User: The target is a Nudix hydrolase domain-containing protein from Paenibacillus.

Target sequence: MPENKLIGAAAILLNEEGHVLVVKHSYGRNNWDLPGGKAEANESARETAEREVFEETGLTVKAGKLTGIYYDPQFDMHHFVFIASVTAGQALPAPSSPEILECRFCPIGELPRPMSDFTYNRIMDAVQGSQELFHMIGPRQWLD

Starting binder sequence: MTREEQLKALGFEVLNEVAKDLPKATPDEELEEFTKRFTERAKAEGFSDDEIKKFARKFMAKYFR

A model of the two together, with the target as the first chain:
């Protein structure tokens, strides 16, 4: 029996200035990514995005509009991306798990590096209102 | 340390090593080299092929983004 398909989810959290929350990984290339991760048992993609934002940044959020679904054939995995908004009074994110070095709200035109095109495209699709909901992930590249 | 914890520690060790050794690699090239090194070292530590394959998929699905 082949392995089950995987579900991941990530959140686009924008502040009042339209800056997007990104997190810096503590491992590997120390690349910047959206807060997110792999779904757990009995967890919807929305709940995955909400849980991962809390675990990684300490913010409590509600996942709203689905902005895209991205299929990664390398892992037989669908990534769901949602616009999210803070539901508690806490306004400041902080690194809240050992896998995260830094949390930052960044202007869309000043996203930090290293960042993969996969992360960049998920951000741009959400912010610019892409008409295509479903995407195939191709070979990843680092942005300059 | 449990078997899962051993494999997780090895996973991060290899992932960090590959990033350091191959600064010009694309993310997909990093994944290929990770898989090669992780498999080799996990076998040397006595993990079965099935344990290695199953863990590597979970690990990379979670941390390769």
């Amino acid at each position: 029996m082949p392995e089950n398909k995987l579900i991941g989810a990530a959140a686009i959290l924008l502040n009042e200035e339209g800056h997007v929350l990104v997190v810096k990984h503590s491992y590997g290339r120390n690349n910047w990514d959206l807060p997110g991760g792999k779904a757990e048992a009995n967890e919807s993609a929305r709940e995955t995005a909400e849980r991962e934002v809390f675990e990684e940044t300490g913010l409590t959020v509600k996942a709203g509009k689905l902005t895209g679904i991205y299929y990664d054939p390398q892992f037989d995995m669908h990534h769901f991306v949602f616009i999210a908004s803070v539901t508690a009074g806490q306004a400041l994110p902080a690194p809240s798990s050992p896998e995260i070095l830094e949390c930052r709200f960044c202007p869309i035109g000043e996203l930090p590096r290293p960042m993969s095109d996969f992360t960049y495209n998920r951000i741009m699709d959400a912010v610019q209102g892409s008409q295509e909901l479903f995407h195939m992930i191709g070979p990843r590249q680092w942005l300059d | 340390m449990t078997r899962e914890e051993q494999l997780k520690a090895l996973g991060f060790e290899v992932l960090n090593e590959v990033a350091k050794d191959l600064p010009k690699a694309t993310p997909d090239e990093e994944l290929e080299e990770f898989t090669k090194r992780f498999t080799e070292r996990a076998k040397a530590e006595g993990f079965s092929d099935d344990e290695i394959k199953k863990f590597a998929r979970k690990f990379m699905a979670k941390y390769f983004r």

Expert: Structures and outcomes here are all computed, so each verdict comes from a model's view of the interface rather than an experiment.

User: What does Phe12→Leu + Leu15→Phe + Pro23→His + Ala25→Leu do to the binder?

Expert: The model finds this mutant far less likely to bind, so the starting design remains the baseline. There, Phe12 and Leu15 in the first helix rest against target Tyr27. The loop backbone at Pro23 and Ala25 hydrogen-bonds to target Arg29, and at Ala25 to target Trp142 too. The mutant cannot be placed reliably, so there are no new contacts to explain the drop.

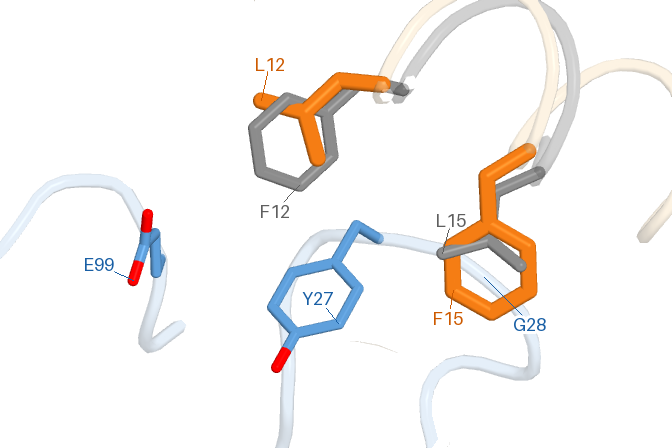
Leu15→Phe and Phe12→Leu, with old side chains in gray, new ones in orange, and target Tyr27, Gly28 and Glu99 in blue. The close-ups each come from a single predicted structure, whose polar contacts are dashed; the text follows the consensus of the predictions, so the two can differ.

User: What about Leu15→Phe + Glu30→Ile + Ala61→Gly?

Expert: Binding is predicted to be less likely, and the baseline stays. Phe15 keeps target Tyr27 and adds Gly28, but Ile30 can only lean on target Arg29, where glutamate forms a salt bridge. Gly61 lacks the methyl group that meets target Phe75. Binder Asp28 also loses its bond to the target's Arg140 backbone. Any of these losses could contribute.

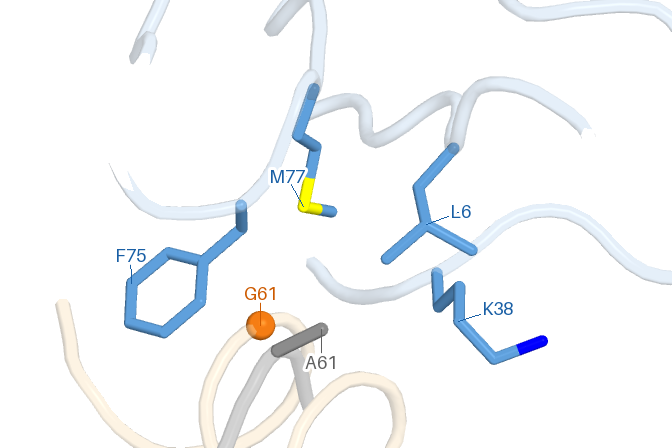
Ala61→Gly with target Leu6, Lys38, Phe75 and Met77.

User: And Phe12→Leu + Leu22→Gln + Glu30→Asp?

Expert: By the model, it is about as likely to bind as the baseline, which is kept. Leu12 only grazes target Tyr27, but Gln22 preserves the backbone bond to target Arg29, and Asp30 preserves the salt bridge to it. Binder Tyr63 gains a hydrogen bond to target Glu99. A shorter acid seems acceptable at position 30.

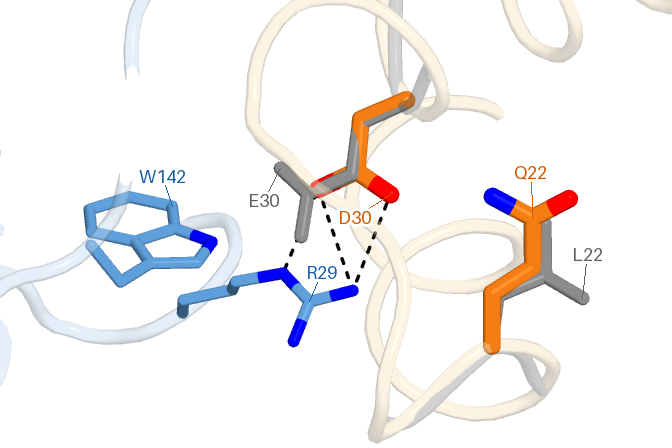
Glu30→Asp and Leu22→Gln with target Arg29 and Trp142.

User: How does Asn16→Asp + Leu22→Phe + Ala25→Thr + Arg65→His fare?

Expert: It comes out less likely to bind in the prediction and is set aside. Positions 16, 22 and 25 keep their hydrogen bonds, and Thr25 adds one to target Arg29. The largest change is at the binder's tail, where Arg65 forms salt bridges with target Asp33 and Glu56 and hydrogen bonds to target His25 and Gly36. His65 has only a backbone bond to target Arg140, though its effect cannot be separated from the others.

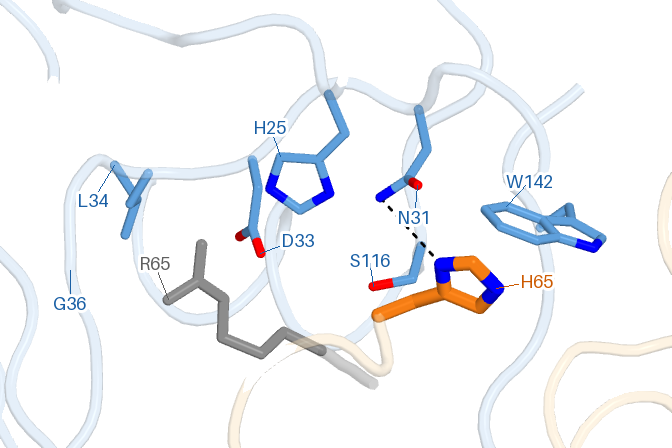
Arg65→His with target His25, Asp33 and Gly36.

User: What happens with Leu15→Tyr + Asn16→Val + Ala25→Asp?

Expert: Predicted binding becomes far less likely, leaving the baseline unchanged. No dependable arrangement of the complex emerges, so any explanation is tentative. Valine has no polar group to replace Asn16's bond to the target's Gly28 backbone, tyrosine adds bulk near target Tyr27, and aspartate puts a charge in the loop that meets target Arg29 and Trp142.

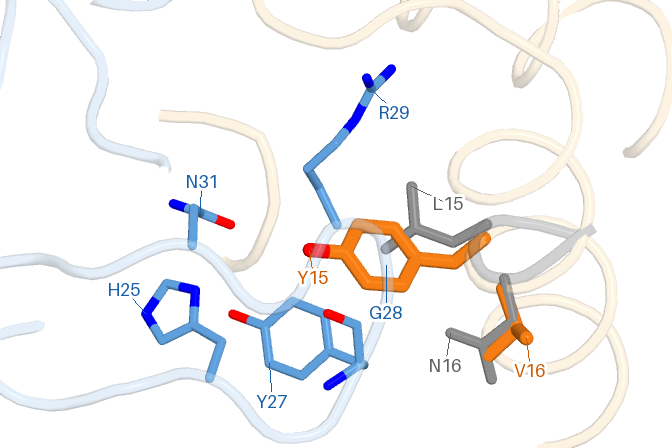
Leu15→Tyr and Asn16→Val laid onto the baseline's pose, with target Tyr27, Gly28 and Arg29.

User: What about Asp28→Tyr + Lys54→Glu + Phe64→Tyr?

Expert: This mutant is far less likely to bind, by the model, and is dropped. In the second helix, Tyr28 still touches target Pro139 but loses aspartate's bond to the target's Arg140 backbone. Tyr64 gives up phenylalanine's packing against target Phe75 and scarcely reaches Arg140. Lys54 skims target Glu3, whereas Glu54 has no lasting contact, perhaps because the acids repel.

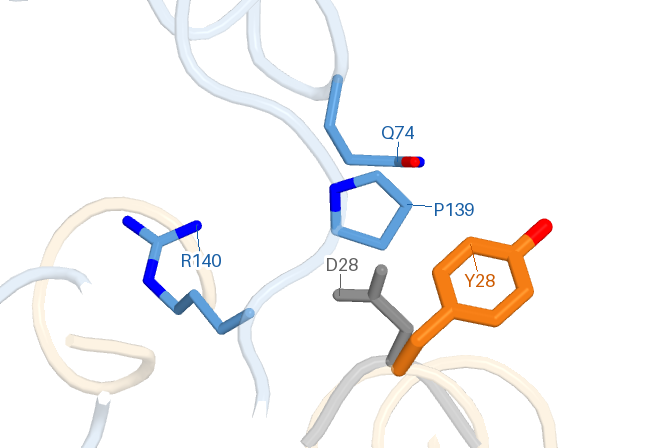
Asp28→Tyr with target Gln74, Pro139 and Arg140.

User: And Lys8→Asn + Pro23→Tyr + Pro27→Met + Arg57→His?

Expert: The model makes binding much less likely, so the baseline holds. From the third helix, Arg57 pairs with target Glu3, lies against Leu6 and bonds to the backbone at Asn4 and Phe75. The shorter His57 merely brushes that patch. Asn8 loses lysine's salt bridge to target Glu99. Tyr23 keeps its backbone bond and Met27 still meets target Arg140 and Trp142, but neighboring binder Ala25 and Asp28 each lose a hydrogen bond.

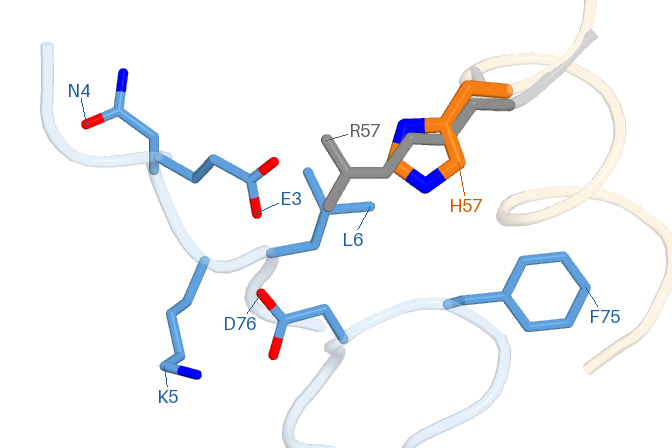
Arg57→His with target Glu3, Asn4, Leu6 and Phe75.

User: What does Leu22→Ile + Glu30→Gln + Leu31→Glu do?

Expert: It leaves the design far less likely to bind, according to the model, and is not kept. Target Arg29 loses both the backbone bond from position 22 and the salt bridge from position 30, as neutral Gln30 bonds to target Trp142 instead. Glu31 retains leucine's contact with target Phe75 and bonds to Gln74, but a charge may be poorly suited beside that nonpolar ring.

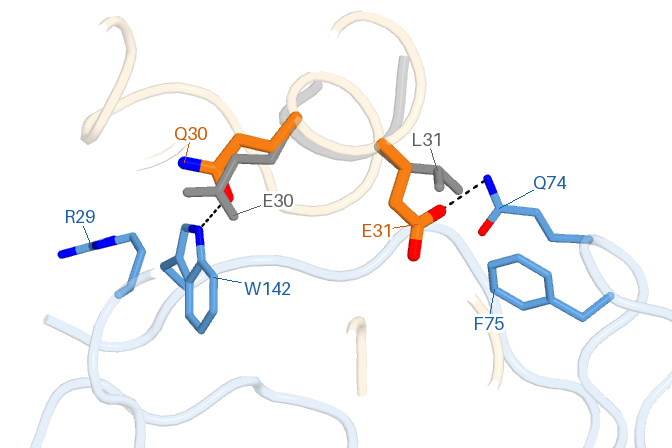
Leu31→Glu and Glu30→Gln with target Arg29, Gln74, Phe75 and Trp142.

User: How about Lys8→Arg + Leu15→Lys + Leu22→Lys + Asp28→Leu?

Expert: Binding is far less likely in the model, and the baseline stands. The mutant's placement is too uncertain for contacts to explain why. Leucine cannot reproduce Asp28's side-chain bond to target Arg140, and the new lysines might be unwelcome where leucines meet target Tyr27 and the positive Arg29.

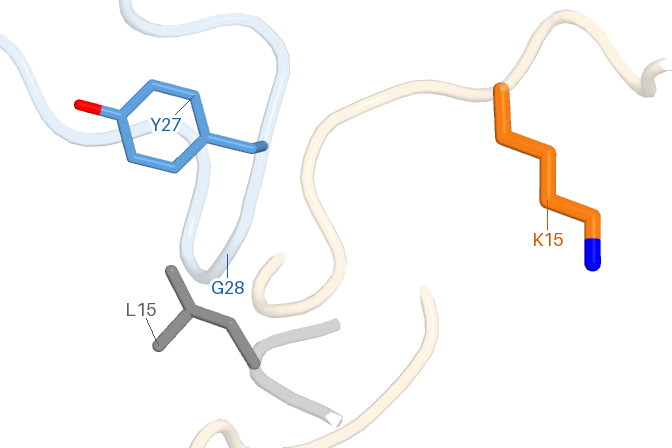
Leu15→Lys laid onto the baseline's pose, with target Tyr27 and Gly28.

User: What comes of Leu31→Asp + Arg57→Leu + Tyr63→Phe + Arg65→Tyr?

Expert: The prediction is a mutant much less likely to bind, so nothing carries forward. Leu57 touches target Phe75 but makes none of arginine's polar bonds. Asp31 trades packing on that ring for a salt bridge to target Arg140. Tyr65 leaves arginine's acidic partners for target Asp72, Phe75, His79 and Phe118, while Phe63 keeps tyrosine's contacts. The gains apparently fail to offset the losses.

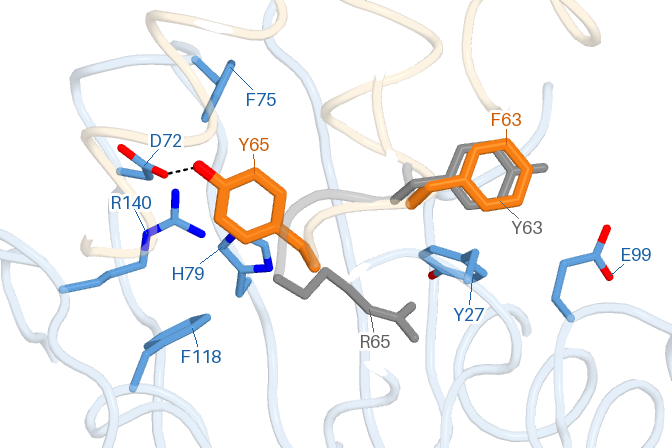
Arg65→Tyr and Tyr63→Phe with target Tyr27, Asp72, Phe75, His79, Glu99 and Phe118.

User: And Lys8→Arg + Leu15→Thr + Ala19→Leu?

Expert: The model judges it far less likely to bind, and the baseline is retained. Arg8 fails to hold target Glu99, and the smaller Thr15 lets go of target Tyr27. Leu19 sits on target Gly28 and Arg29 as alanine does, yet binder Phe12, Asn16 and Tyr63 all lose interactions with that loop. This suggests a poorer seating of the first helix.

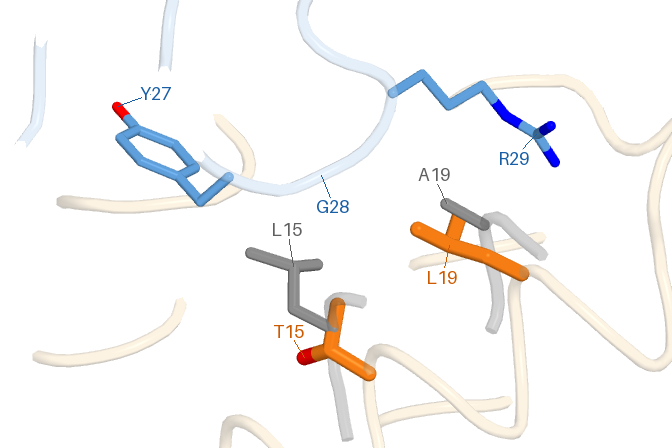
Ala19→Leu and Leu15→Thr with target Tyr27, Gly28 and Arg29.

User: What about Ala19→Phe + Asp28→Tyr + Arg57→Lys + Phe64→His?

Expert: Its modelled chance of binding falls sharply, so it is discarded. Without a trustworthy structure, the cause stays open. Phe19 might crowd target Gly28 and Arg29, against which alanine fits. Lys57 preserves the charge facing target Glu3 but lacks arginine's broad set of hydrogen-bond donors.

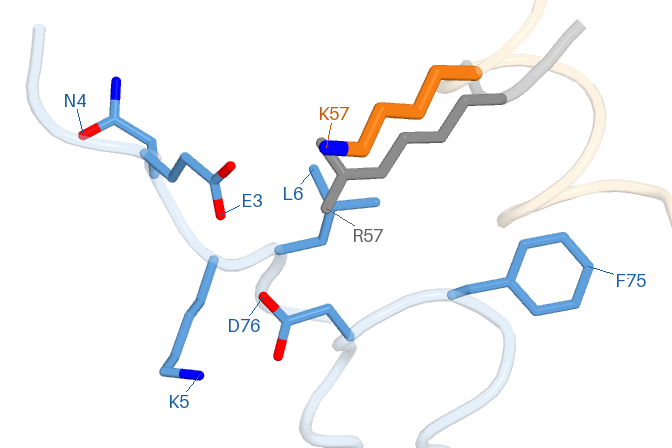
Arg57→Lys with target Glu3, Asn4, Leu6 and Phe75.

User: How does Asn16→Asp + Ala19→Asp + Lys54→Arg turn out?

Expert: It is predicted to be far less likely to bind, and the baseline stays. Asp19 gains a salt bridge to target Arg29, but Asp16 loses the bond to target Gly28, and binder Tyr63 loses its backbone bond to target Tyr27. Arg54, like lysine, hardly reaches target Glu3. Since Asp16 keeps its bond in an earlier mutant, the trouble may involve placing two acids a helical turn apart.

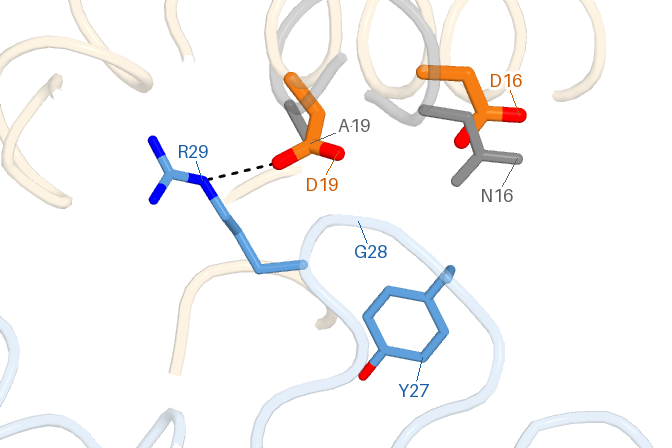
Ala19→Asp and Asn16→Asp with target Tyr27, Gly28 and Arg29.

User: What happens with Lys54→His + Lys58→His + Arg65→Ser?

Expert: This mutant is more likely to bind, by the model, and becomes the baseline. Where the lysines only skim the target, His54 hydrogen-bonds to and packs against target Glu3, and His58 does both with target Lys38. Mostly neutral histidine may suit that positive neighbor better than lysine does. Ser65 gives up arginine's salt bridges and hydrogen bonds, so those appear dispensable in this combination. No one mutation can be credited.

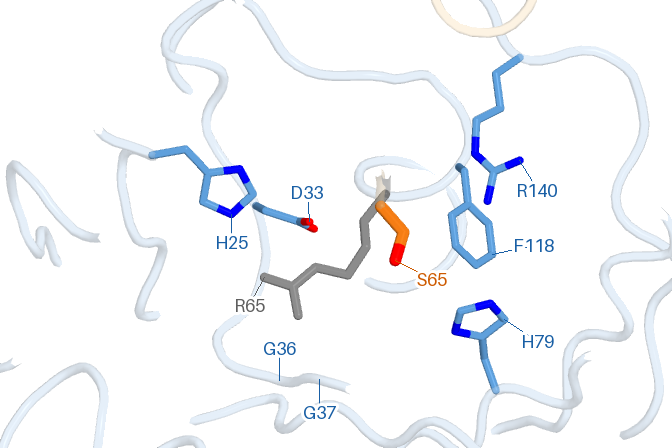
Arg65→Ser with target His25, Asp33, His79, Phe118 and Arg140.

User: What does Leu15→Ile + Lys24→Gly + Lys62→Arg + Phe64→Met do to that baseline?

Expert: The model finds binding more likely, and all four mutations join the baseline. Lys62 only grazes target Lys38, whereas Arg62 lies along target Gly37 and Lys38 and forms salt bridges with Glu52 and Glu56. Its long, positive side chain plausibly suits this acidic patch, though it is not tested alone. Ile15 keeps target Tyr27, Gly24 remains marginal to the interface, and Met64 loses an already faint contact.

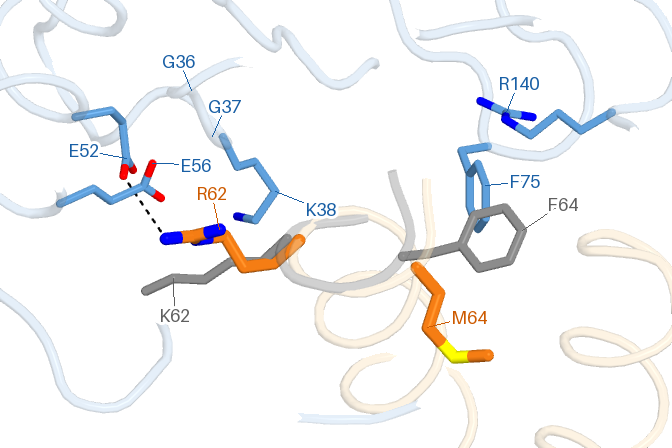
Lys62→Arg and Phe64→Met with target Gly37, Lys38, Glu52, Glu56 and Phe75.

User: And Glu30→Lys + Arg62→Lys + Tyr63→Lys?

Expert: Against the updated baseline, it is far less likely to bind in the prediction and is not adopted. The model settles on no reliable complex, leaving only inference. Lys30 would face target Arg29 with a like charge, Lys62 restores a residue that earlier misses the target's acidic patch, and Lys63 removes the ring resting on target Tyr27 and Glu99.

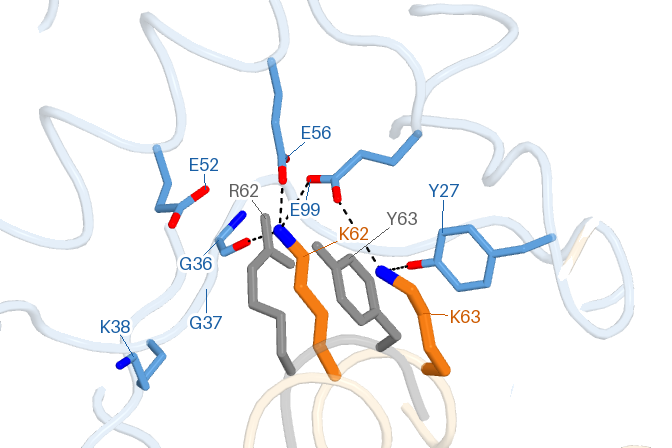
Arg62→Lys and Tyr63→Lys with target Tyr27, Glu52, Glu56 and Glu99.

User: How about Pro27→Met + Leu31→Thr + His54→Glu?

Expert: Predicted binding is less likely, so the baseline holds. Glu54 replaces a hydrogen bond to target Glu3 with a nearby like charge, and the shorter Thr31 scarcely reaches target Phe75. Met27 keeps target Arg140 and Trp142 but not Gln141. Binder Ala25 and Asp28 lose their bonds to that stretch, as in the other Met27 mutant, hinting that rigid proline helps position them.

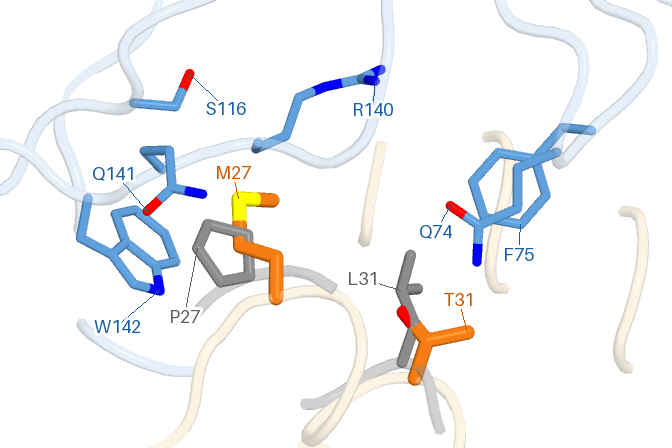
Pro27→Met and Leu31→Thr with target Phe75, Arg140, Gln141 and Trp142.

User: What about Phe12→Leu + Leu22→Phe + Arg57→Met + Arg62→Gln?

Expert: By the model, it is less likely to bind, and the baseline is unchanged. Leu12 and Phe22 preserve their positions' contacts, so the lost arginines are the likelier cause. Met57 forfeits the salt bridge to target Glu3 and the bonds to the target's backbone. Gln62 bonds to the backbone of target Lys38 but has no charge to pair with Glu52 and Glu56.

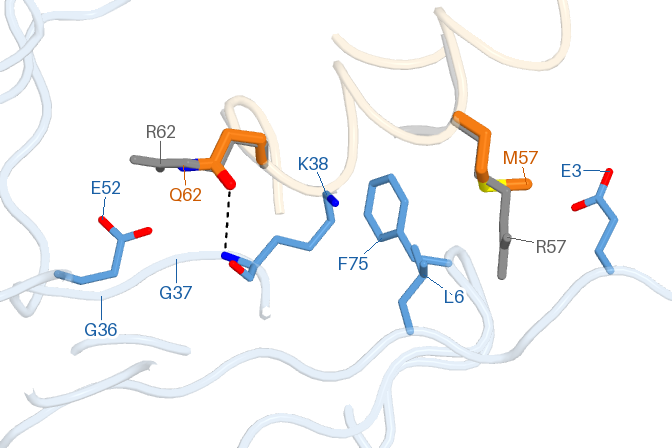
Arg62→Gln and Arg57→Met with target Glu3, Lys38, Glu52 and Phe75.

User: Which design is best overall, and what does this target want from a binder?

Expert: The best carries Leu15→Ile + Lys24→Gly + Lys54→His + Lys58→His + Lys62→Arg + Phe64→Met + Arg65→Ser. The model is confident in its interface and finds it more likely to bind than the start.

Final sequence: MTREEQLKALGFEVINEVAKDLPGATPDEELEEFTKRFTERAKAEGFSDDEIKHFARHFMARYMS

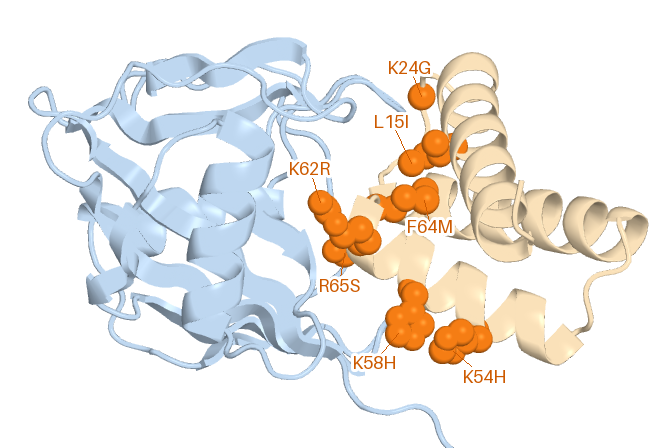
The whole final complex, with the target in pale blue, the binder in pale orange, and side chains that differ from the start as orange spheres.

Because the mutations come in groups, preferences at single positions are inferences. Along the target's Tyr27 to Arg29 loop, the predictions favor nonpolar binder residues at 12 and 15, an aromatic ring at 63, hydrogen-bonding Asn16, small Ala19 and an acid at 30. Binder positions 22, 23 and 25 bond through their backbone, so loop shape probably matters there. Binder Pro27 and Asp28 suit the target's Arg140 to Trp142 stretch, while nonpolar Leu31, Met60 and Ala61 cover target Phe75.

On the third helix, the predictions favor arginine at 57 for target Glu3 and nearby backbone, and at 62 for target Glu52 and Glu56. Histidines at 54 and 58 offer hydrogen bonds to target Glu3 and Lys38, and alongside them position 65 can be small.

The predictions disfavor combinations that replace Arg57 or Arg62, remove the acid at 28 or 30, make 15 or 31 polar, enlarge 19, or put an acid at 54. A new contact elsewhere often fails to make up for such changes.